Side-Chain Swaps in a Minibinder Against a DUF302 Protein

The starting design is a 93-residue minibinder that lays its fourth strand alongside a strand of its target, a DUF302 domain-containing protein, and rests its second helix on the neighboring surface. All structures and outcomes described here are computed predictions, and none comes from an assay.

Target sequence: MSEDPLKKLSDLASEAHTRIQQVHQHINPVVGVRRGMRDIGIPADAMTIDCLRTRRRIVLVLHDEDPGVLLYQFSTIDEDIGLDFQRMAMADVNVATLFSWMEDYFSDEAPDSPIH

Starting binder sequence: DDFYYYARRVKDDDDDPTLYTIEDDDGNEIYVVVYRRDVDDREQIRVEAYDEDGELMFEINRNANGEDLDDLWEYVREYMDRFDSFLAFFLNL

Folding the sequences together gives this model.
């Protein structure tokens, strides 16, 4: 009884979105789902969680040839996607995972010190 | 000169879903539906964008906290452009 992994990820993101708003009202992310990519030859679904205030973006990819794996990247809205995708098992992804990412990455600490 | 959308309204925007068309720089028409919905006792603004064949390209959800709609339109345009860049980059791996 496999659930649709995109539906699972979307449900988790929706609940994490609700919780982040309850704790940090000024963090109001935009959750986007990109569909139709297989029609142009890309065997994946993609999801983004964007903070418009900080311009930070969490990219989530479910690739058909890598079942059970979430590919993810911490990026910005203003930059092209890089090659640095991290991997974790979808079975380990839960609401607390996504909430923690949103809280840590979308806080008021701007990433203006990657030069360190 | 910038692509300054003026999303052409197809319906009035009183609580009904609002339908827009947006034309990109290449002349492709994209149909955009914007509406409010209740999710977990929160009001969300939902955007659905469809290509000329009626296939859903993307969907976007955000809590309706009095956010400026003009910022949302600029975001929708960026979302269309940036995601296509991502796809091209990803394919070249």
């Amino acid at each position: 009884m496999s659930e649709d992994p995109l539906k699972k990820l979307s449900d988790l993101a929706s609940e994490a979105h609700t919780r982040i708003q309850q704790v940090h009202q000024h963090i109001n992310p935009v959750v986007g789902v990109r569909r139709g990519m297989r029609d142009i030859g890309i065997p994946a679904d993609a999801m983004t969680i964007d903070c418009l205030r900080t311009r930070r973006r969490i990219v989530l990819v479910l690739h058909d040839e890598d079942p059970g794996v979430l590919l993810y990247q911490f990026s910005t809205i203003d930059e092209d996607i890089g090659l640095d995708f991290q991997r974790m098992a979808m079975a380990d992804v839960n609401v607390a995972t996504l909430f923690s990412w949103m809280e840590d990455y979308f806080s008021d600490e701007a990433p203006d010190s990657p030069i360190h | 000169d910038d692509f300054y959308y003026y999303a052409r309204r197809v319906k009035d925007d009183d609580d009904d879903p609002t339908l827009y068309t947006i034309e990109d720089d290449d002349g492709n028409e994209i149909y955009v539906v914007v509406y409010r919905r209740d999710v977990d006792d929160r009001e969300q603004i939902r955007v659905e964008a469809y290509d000329e064949d009626g296939e859903l390209m993307f969907e976007i959800n955000r809590n309706a906290n009095g956010e400026d709609l003009d910022d949302l339109w600029e975001y929708v345009r960026e979302y269309m452009d940036r995601f296509d860049s991502f796809l091209a980059f990803f394919l070249n791996l």

Binder residues M57, E59 and N61 pair backbone to backbone with target residues R35, V33 and V31. Along the binder's helix, Y75 and Y79 reach the target's D50 and T48, R82 lies by its D78 and D80, and the helix ends in phenylalanines and leucines that cover nonpolar target side chains. Every swap is made in the binder, and each mutant is built on the best design so far and compared with it.

Carrying N to I at position 61 and R to T at position 62, the first mutant is predicted to form a far less stable complex. Both sit on the pairing strand, where N61 bonds to the backbone of target V31 and R62 touches target N28, V30 and L52. The mutant has no reliable pose, so its contacts cannot be read and neither swap can be singled out. The starting design stays.

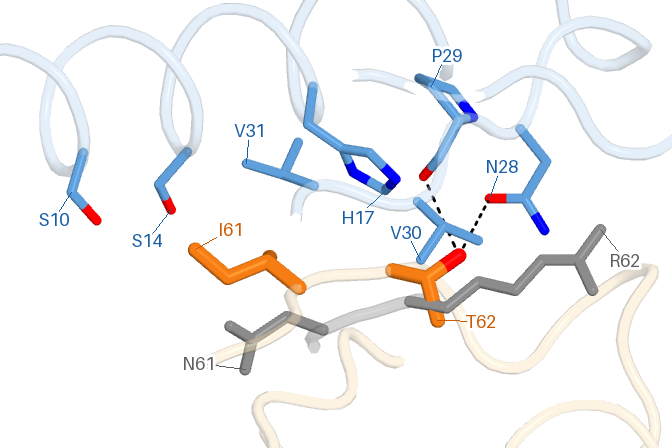
N to I at 61 and R to T at 62 near target N28, V30 and V31, with old side chains gray, new ones orange and target residues blue. Dashes in these pictures mark polar contacts in a single prediction; the text counts only contacts that most of the models share.

The next mutant swaps Y to L at position 75, and its predicted affinity holds steady. The tyrosine lies against target V30, D50 and L52 and hydrogen bonds to D50. Leucine gives up D50, keeps V30 and L52, and adds target I77, while binder E74 gains a salt bridge to target R55. These gains may offset the lost bond. The swap is not kept.

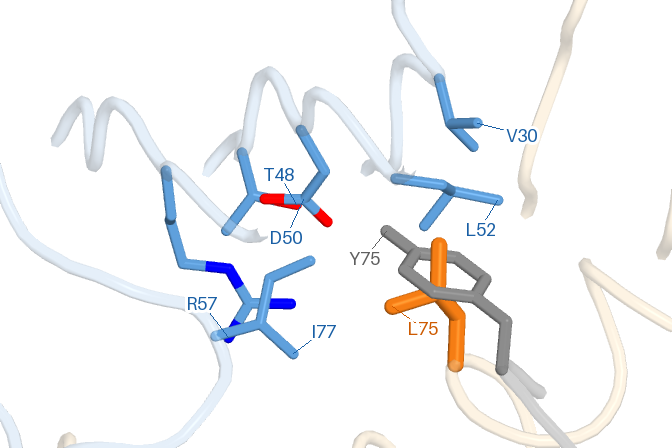
Y to L at 75, with target V30, D50, L52 and I77.

Here R to M at position 42 is examined, and modelled binding is essentially unaffected. From the binder's third strand, the arginine bonds to the backbone of target T18 and leans on Q21. Methionine simply rests against T18, which suggests that this site does not need a positive charge. Arginine stays for now.

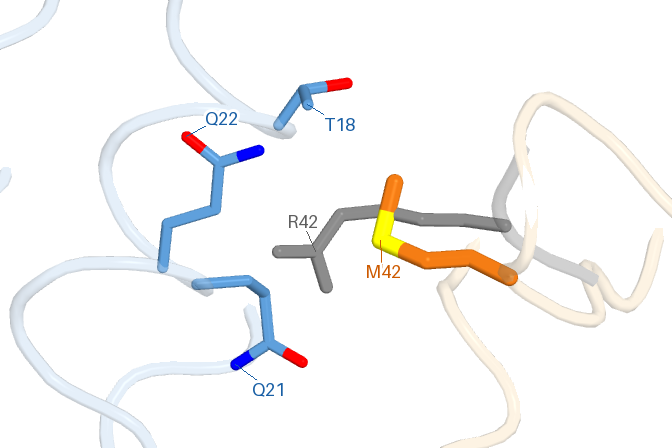
R to M at 42, with target T18, Q21 and Q22.

With D to M at position 2 and R to E at position 82, the complex appears more stable in the model. Position 2, in the first helix, has no lasting target contact with either residue. At 82, arginine engages target D78 and D80, whereas glutamate forms salt bridges with target R34 and R57. An unfavorable approach between binder E78 and target D78 also disappears. Pairing an acid with the two arginines is the likelier source of the gain, though the swaps are not tested apart. Both are carried forward.

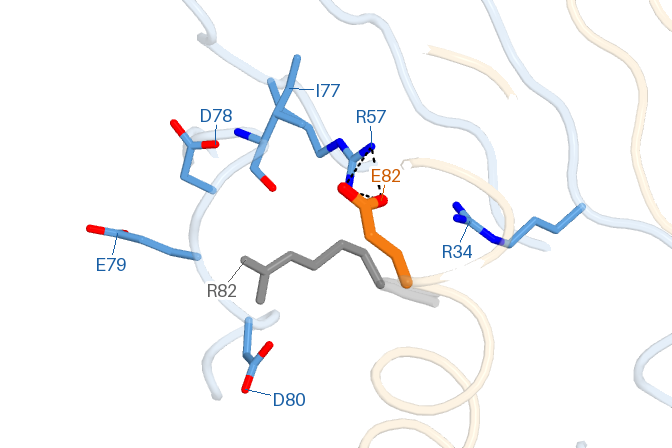
R to E at 82, with target R34, R57, D78 and D80.

The binder next takes R to Q at position 42 and E to V at position 67, and its predicted affinity rises. In the best design so far, R42 only leans on target Q21, while glutamine both rests on T18 and bonds to its backbone. Loop position 67 just grazes target N28 before and after. Elsewhere, binder M57 gains a backbone bond with target G36 and binder N65 one with target N28. The pair may seat the binder more snugly, and both swaps are kept.

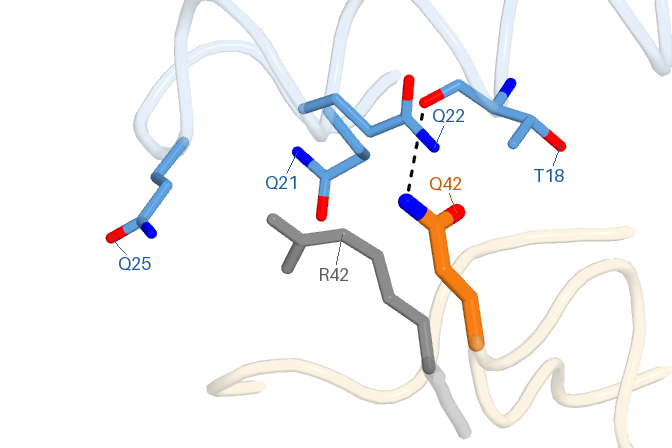
R to Q at 42, with target T18, Q21, Q22 and Q25.

Here Y to H at position 79 is examined with F to L at position 89. Computed binding is greatly diminished. Y79 lies over target G32 and R34 and hydrogen bonds to T48, while the smaller histidine only rests on R34. Near the end of the helix, L89 holds target I81 and F85 but loses G82 and L83. Both swaps shrink the area covered, so either could be responsible, and neither is kept.

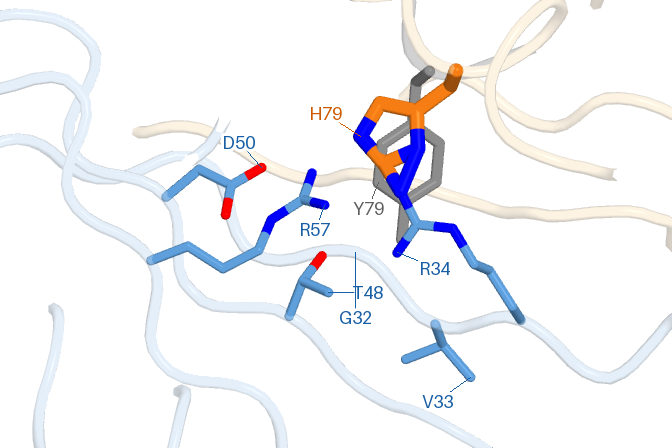
Y to H at 79, with target G32, R34 and T48.

Carrying N to E at position 65 and Y to Q at position 79, the modelled complex appears much less stable. The loop residue at 65 loses its backbone bond to target N28. Glutamine at 79 hydrogen bonds to target R34 and R57, but abandons G32 and T48. New polar bonds seem not to repay these losses, and the mutant is set aside.

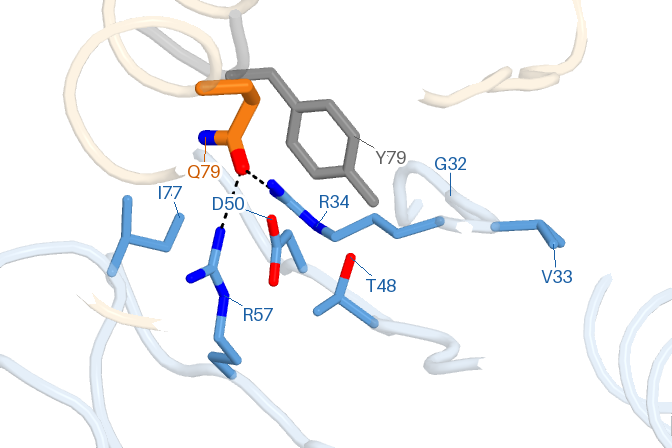
Y to Q at 79, with target G32, R34, T48 and R57.

Another mutant pairs I to T at position 60 with Y to Q at position 79, and its predicted affinity falls steeply. Q79 again trades the ring's contacts for bonds to the target arginines. On the pairing strand, threonine keeps target V30 and bonds to the backbone of V31, but loses G32. Binder M57 also loses its backbone bonds to target R35 and G36, suggesting that the pairing frays at one end. Neither swap is retained.

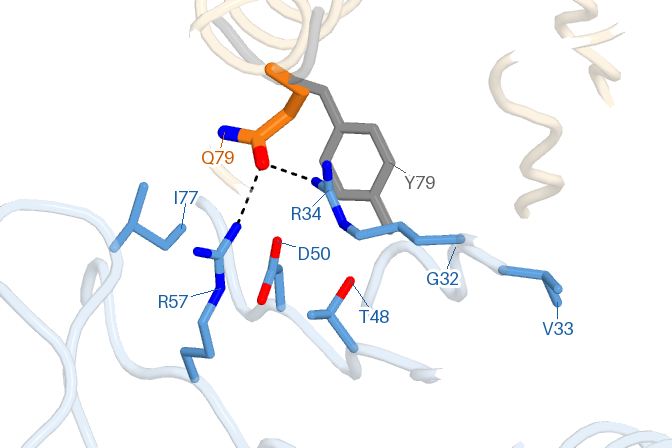
Y to Q at 79, with target G32, V33, R34 and R57.

Here V to H at position 39 accompanies Y to H at position 79, and binding is predicted to be far weaker. V39, on the binder's second strand, only brushes target S14 and T18. No trustworthy pose emerges to show what either histidine does, although the loss of Y79 is a recurring suspect. The best design so far stands.

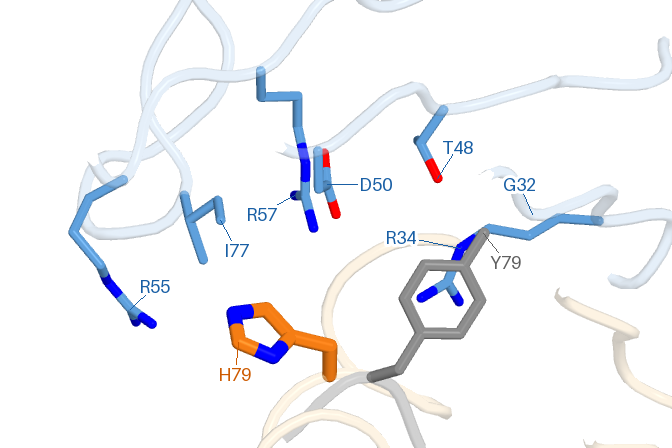
Y to H at 79, with target G32, R34, T48 and D50.

With Q to M at position 42 and F to M at position 83, the complex is computed to be about as stable as before. M42 gives up the bond to target T18 but lies against both T18 and Q21. In the helix, F83 touches target G36, and methionine shifts to R34. The small exchanges may cancel, and the swaps are not adopted.

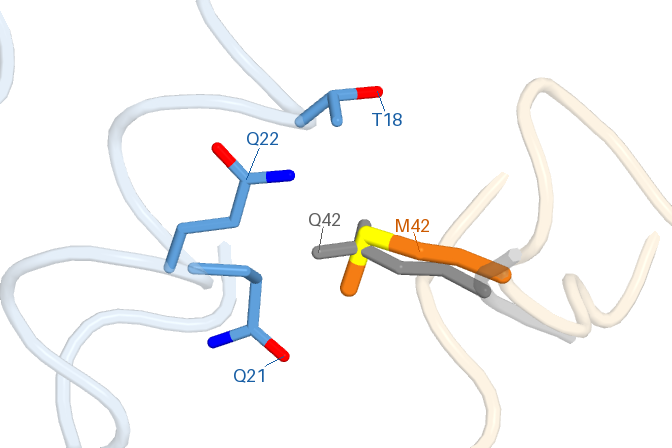
Q to M at 42, with target T18, Q21 and Q22.

The binder is then modified by Q to T at position 44 and Y to S at position 79, and its expected affinity drops sharply. Q44, on the third strand, makes only glancing contact with target H17 and T18. Serine keeps a hydroxyl at 79 but is probably too short to stand in for tyrosine. With no dependable pose for the mutant, this remains an inference. Both swaps are discarded.

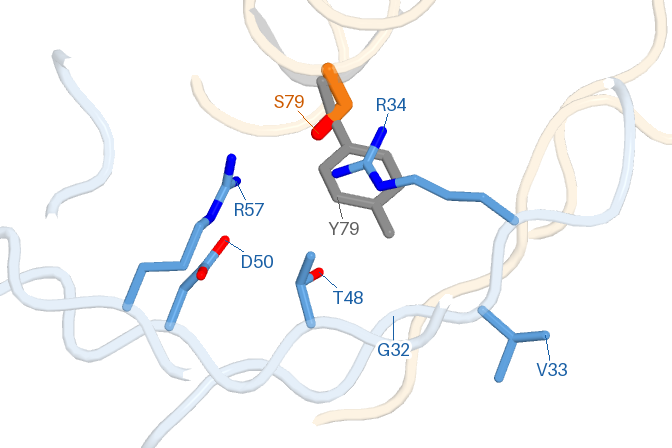
Y to S at 79, with target G32, R34 and T48.

Here F to Q at position 83 is examined alone, and predicted binding is enhanced. Where phenylalanine only touches target G36, glutamine hydrogen bonds to R34 and to the backbone of R35. Farther along the helix, binder F90 gains target I81 and binder L91 gains target I40, though M57 loses its bond with target G36. This edge of the site offers polar partners, which an amide can satisfy and a phenyl ring cannot. The swap is carried forward.

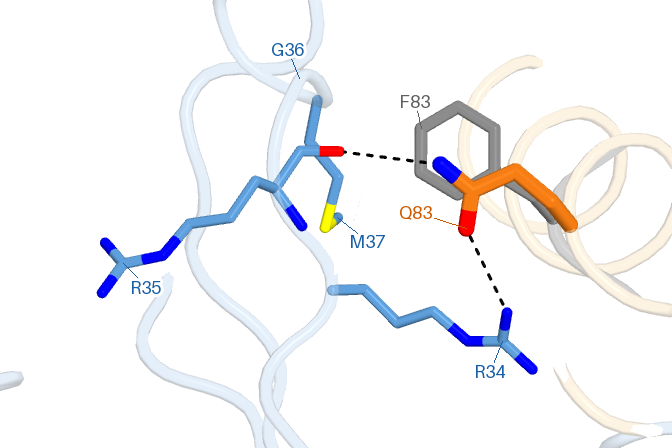
F to Q at 83, with target R34, R35 and G36.

Carrying Y to L at position 75, now on this updated design, the complex appears far less stable in the prediction. Leucine again loses target D50, but this time it scarcely reaches V30 and L52 and makes no contact with I77. The salt bridge from binder E59 to target R35 goes too. A swap tolerated in the starting design is costly here, perhaps because its earlier compensating contacts do not form. Tyrosine stays.

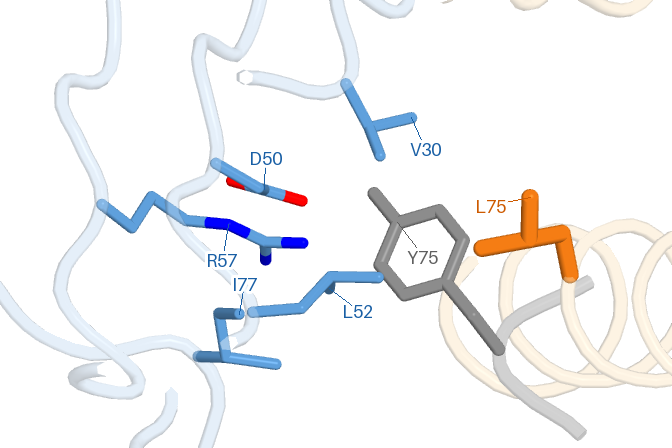
Y to L at 75, with target V30, D50, L52 and I77.

The next mutant has only Y to H at position 79, and its computed affinity falls a long way. Histidine holds on to target R34 but loses G32 and the bond to T48, and binder M57 comes unpaired from target R35. This mutant shows that replacing Y79 is enough for a large predicted loss. The tyrosine probably anchors the helix by covering the target strand and reaching T48 at once, and it is retained.

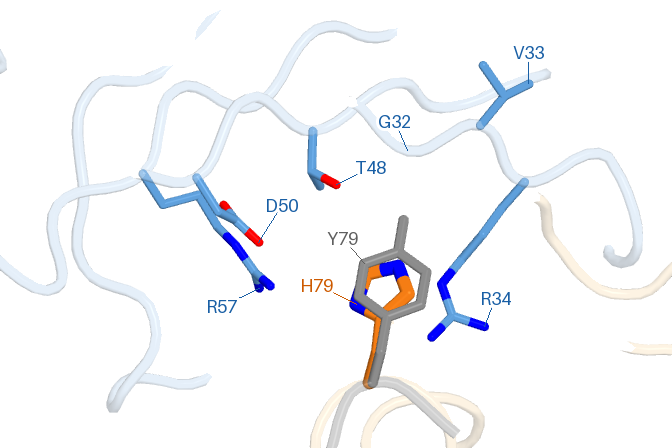
Y to H at 79, with target G32, R34, T48 and D50.

Here Y to R at position 75 is examined with Y to F at position 79. Modelled binding is severely diminished, and no convincing pose is found. Phenylalanine lacks the hydroxyl that would bond to target T48, and arginine brings a charge beside nonpolar target V30 and L52. Because the swaps come together, the value of the hydroxyl at 79 remains unresolved. Neither is kept.

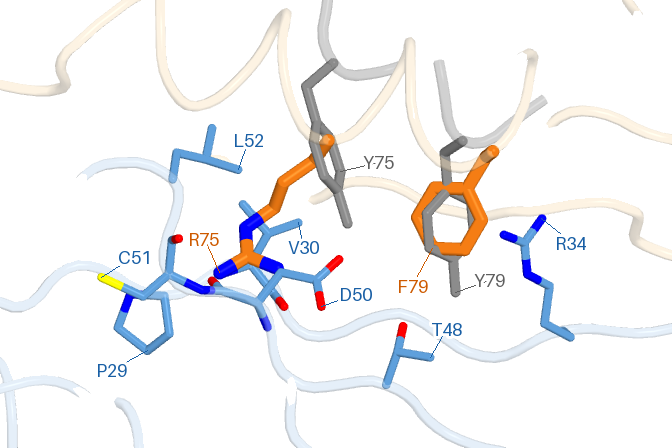
Y to R at 75 and Y to F at 79, laid onto the earlier design's pose, with target V30, T48, D50 and L52.

With Q to R at position 44 and L to E at position 56, the predicted stability of the complex is little changed. Arginine reaches the target helix, bonding to S14 and T18 and lying against H17. In the loop before the pairing strand, glutamate loses leucine's packing on target R35 and forms no salt bridge with it. A gain may balance a loss, and the mutant is not adopted.

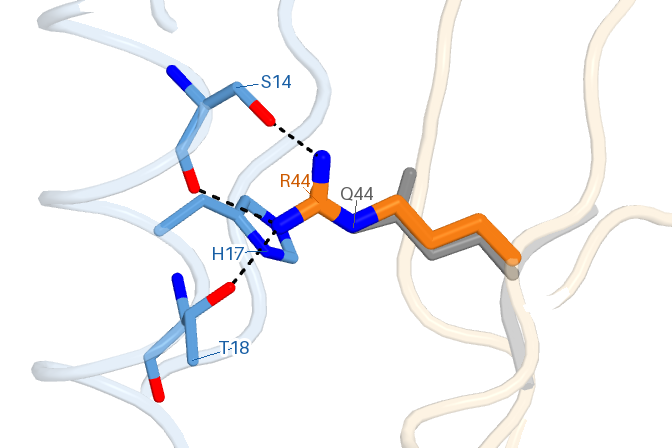
Q to R at 44, with target S14, H17 and T18.

The binder then takes F to L at position 89 alone, and its predicted affinity holds steady. As before, leucine keeps target I81 and F85 and loses G82 and L83. Binder M57 loses its bond with target R35, but binder L87 and F90 pick up contacts, which may compensate. This points to position 79 as the main cause of the earlier loss when the two were changed together. Phenylalanine stays.

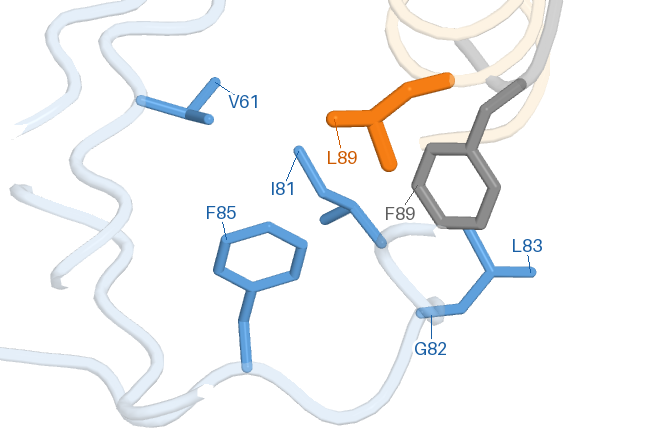
F to L at 89, with target I81, G82, L83 and F85.

Here N to S at position 63 is examined with Y to L at position 75, and computed binding is diminished. At the end of the pairing strand, serine preserves the contacts with target Q21 and N28 and adds a hydrogen bond to Q21. Leucine rests on target V30 and L52 but again lacks D50, and binder I60 loses target V30 and G32. The drop is milder than with leucine alone on this design, so serine may soften it, but neither swap is kept.

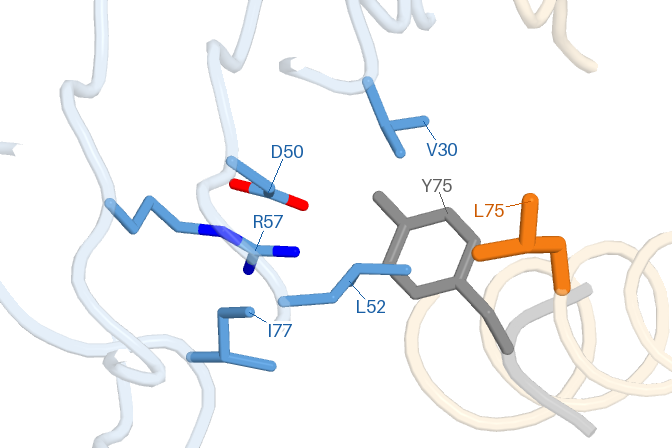
Y to L at 75, with target V30, D50 and L52.

The best design overall carries D to M at position 2, R to Q at 42, E to V at 67, R to E at 82 and F to Q at 83. It is predicted to bind far better than the starting design, with a confidently modelled interface.

Final binder sequence: DMFYYYARRVKDDDDDPTLYTIEDDDGNEIYVVVYRRDVDDQEQIRVEAYDEDGELMFEINRNANGVDLDDLWEYVREYMDEQDSFLAFFLNL

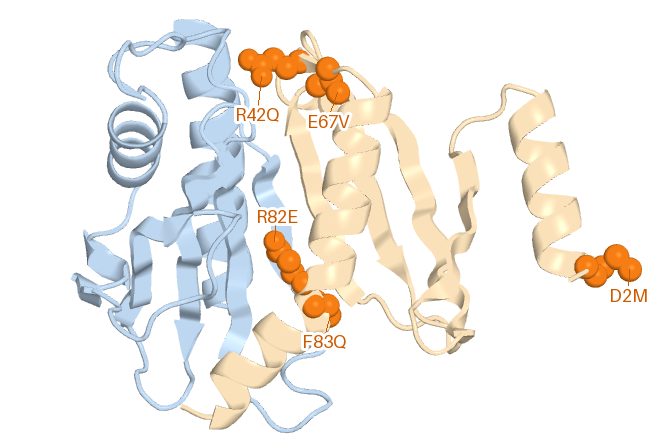
The final complex, with the target pale blue, the binder pale orange and the side chains that differ from the start as orange spheres.

Against this target, the predictions favor a binder strand, residues 57 to 63, that pairs with target V31 to R35, backed by a helix with tyrosines at 75 and 79. Y79 covers target G32 and R34 and bonds to T48, while Y75 covers target V30 and L52 and bonds to D50. Around target R34 and R57, the favored partners are an amide at binder position 83 and, less certainly, an acid at 82. The end of the helix, from 86 to 91, supplies large nonpolar side chains to target M37, I40, I42 and I81, with leucine tolerated at 89. Position 42 accepts several side chains, with glutamine in the best design. The predictions argue against replacing Y79, against shortening Y75 once the other swaps are in place, and against changing N61 and R62 together.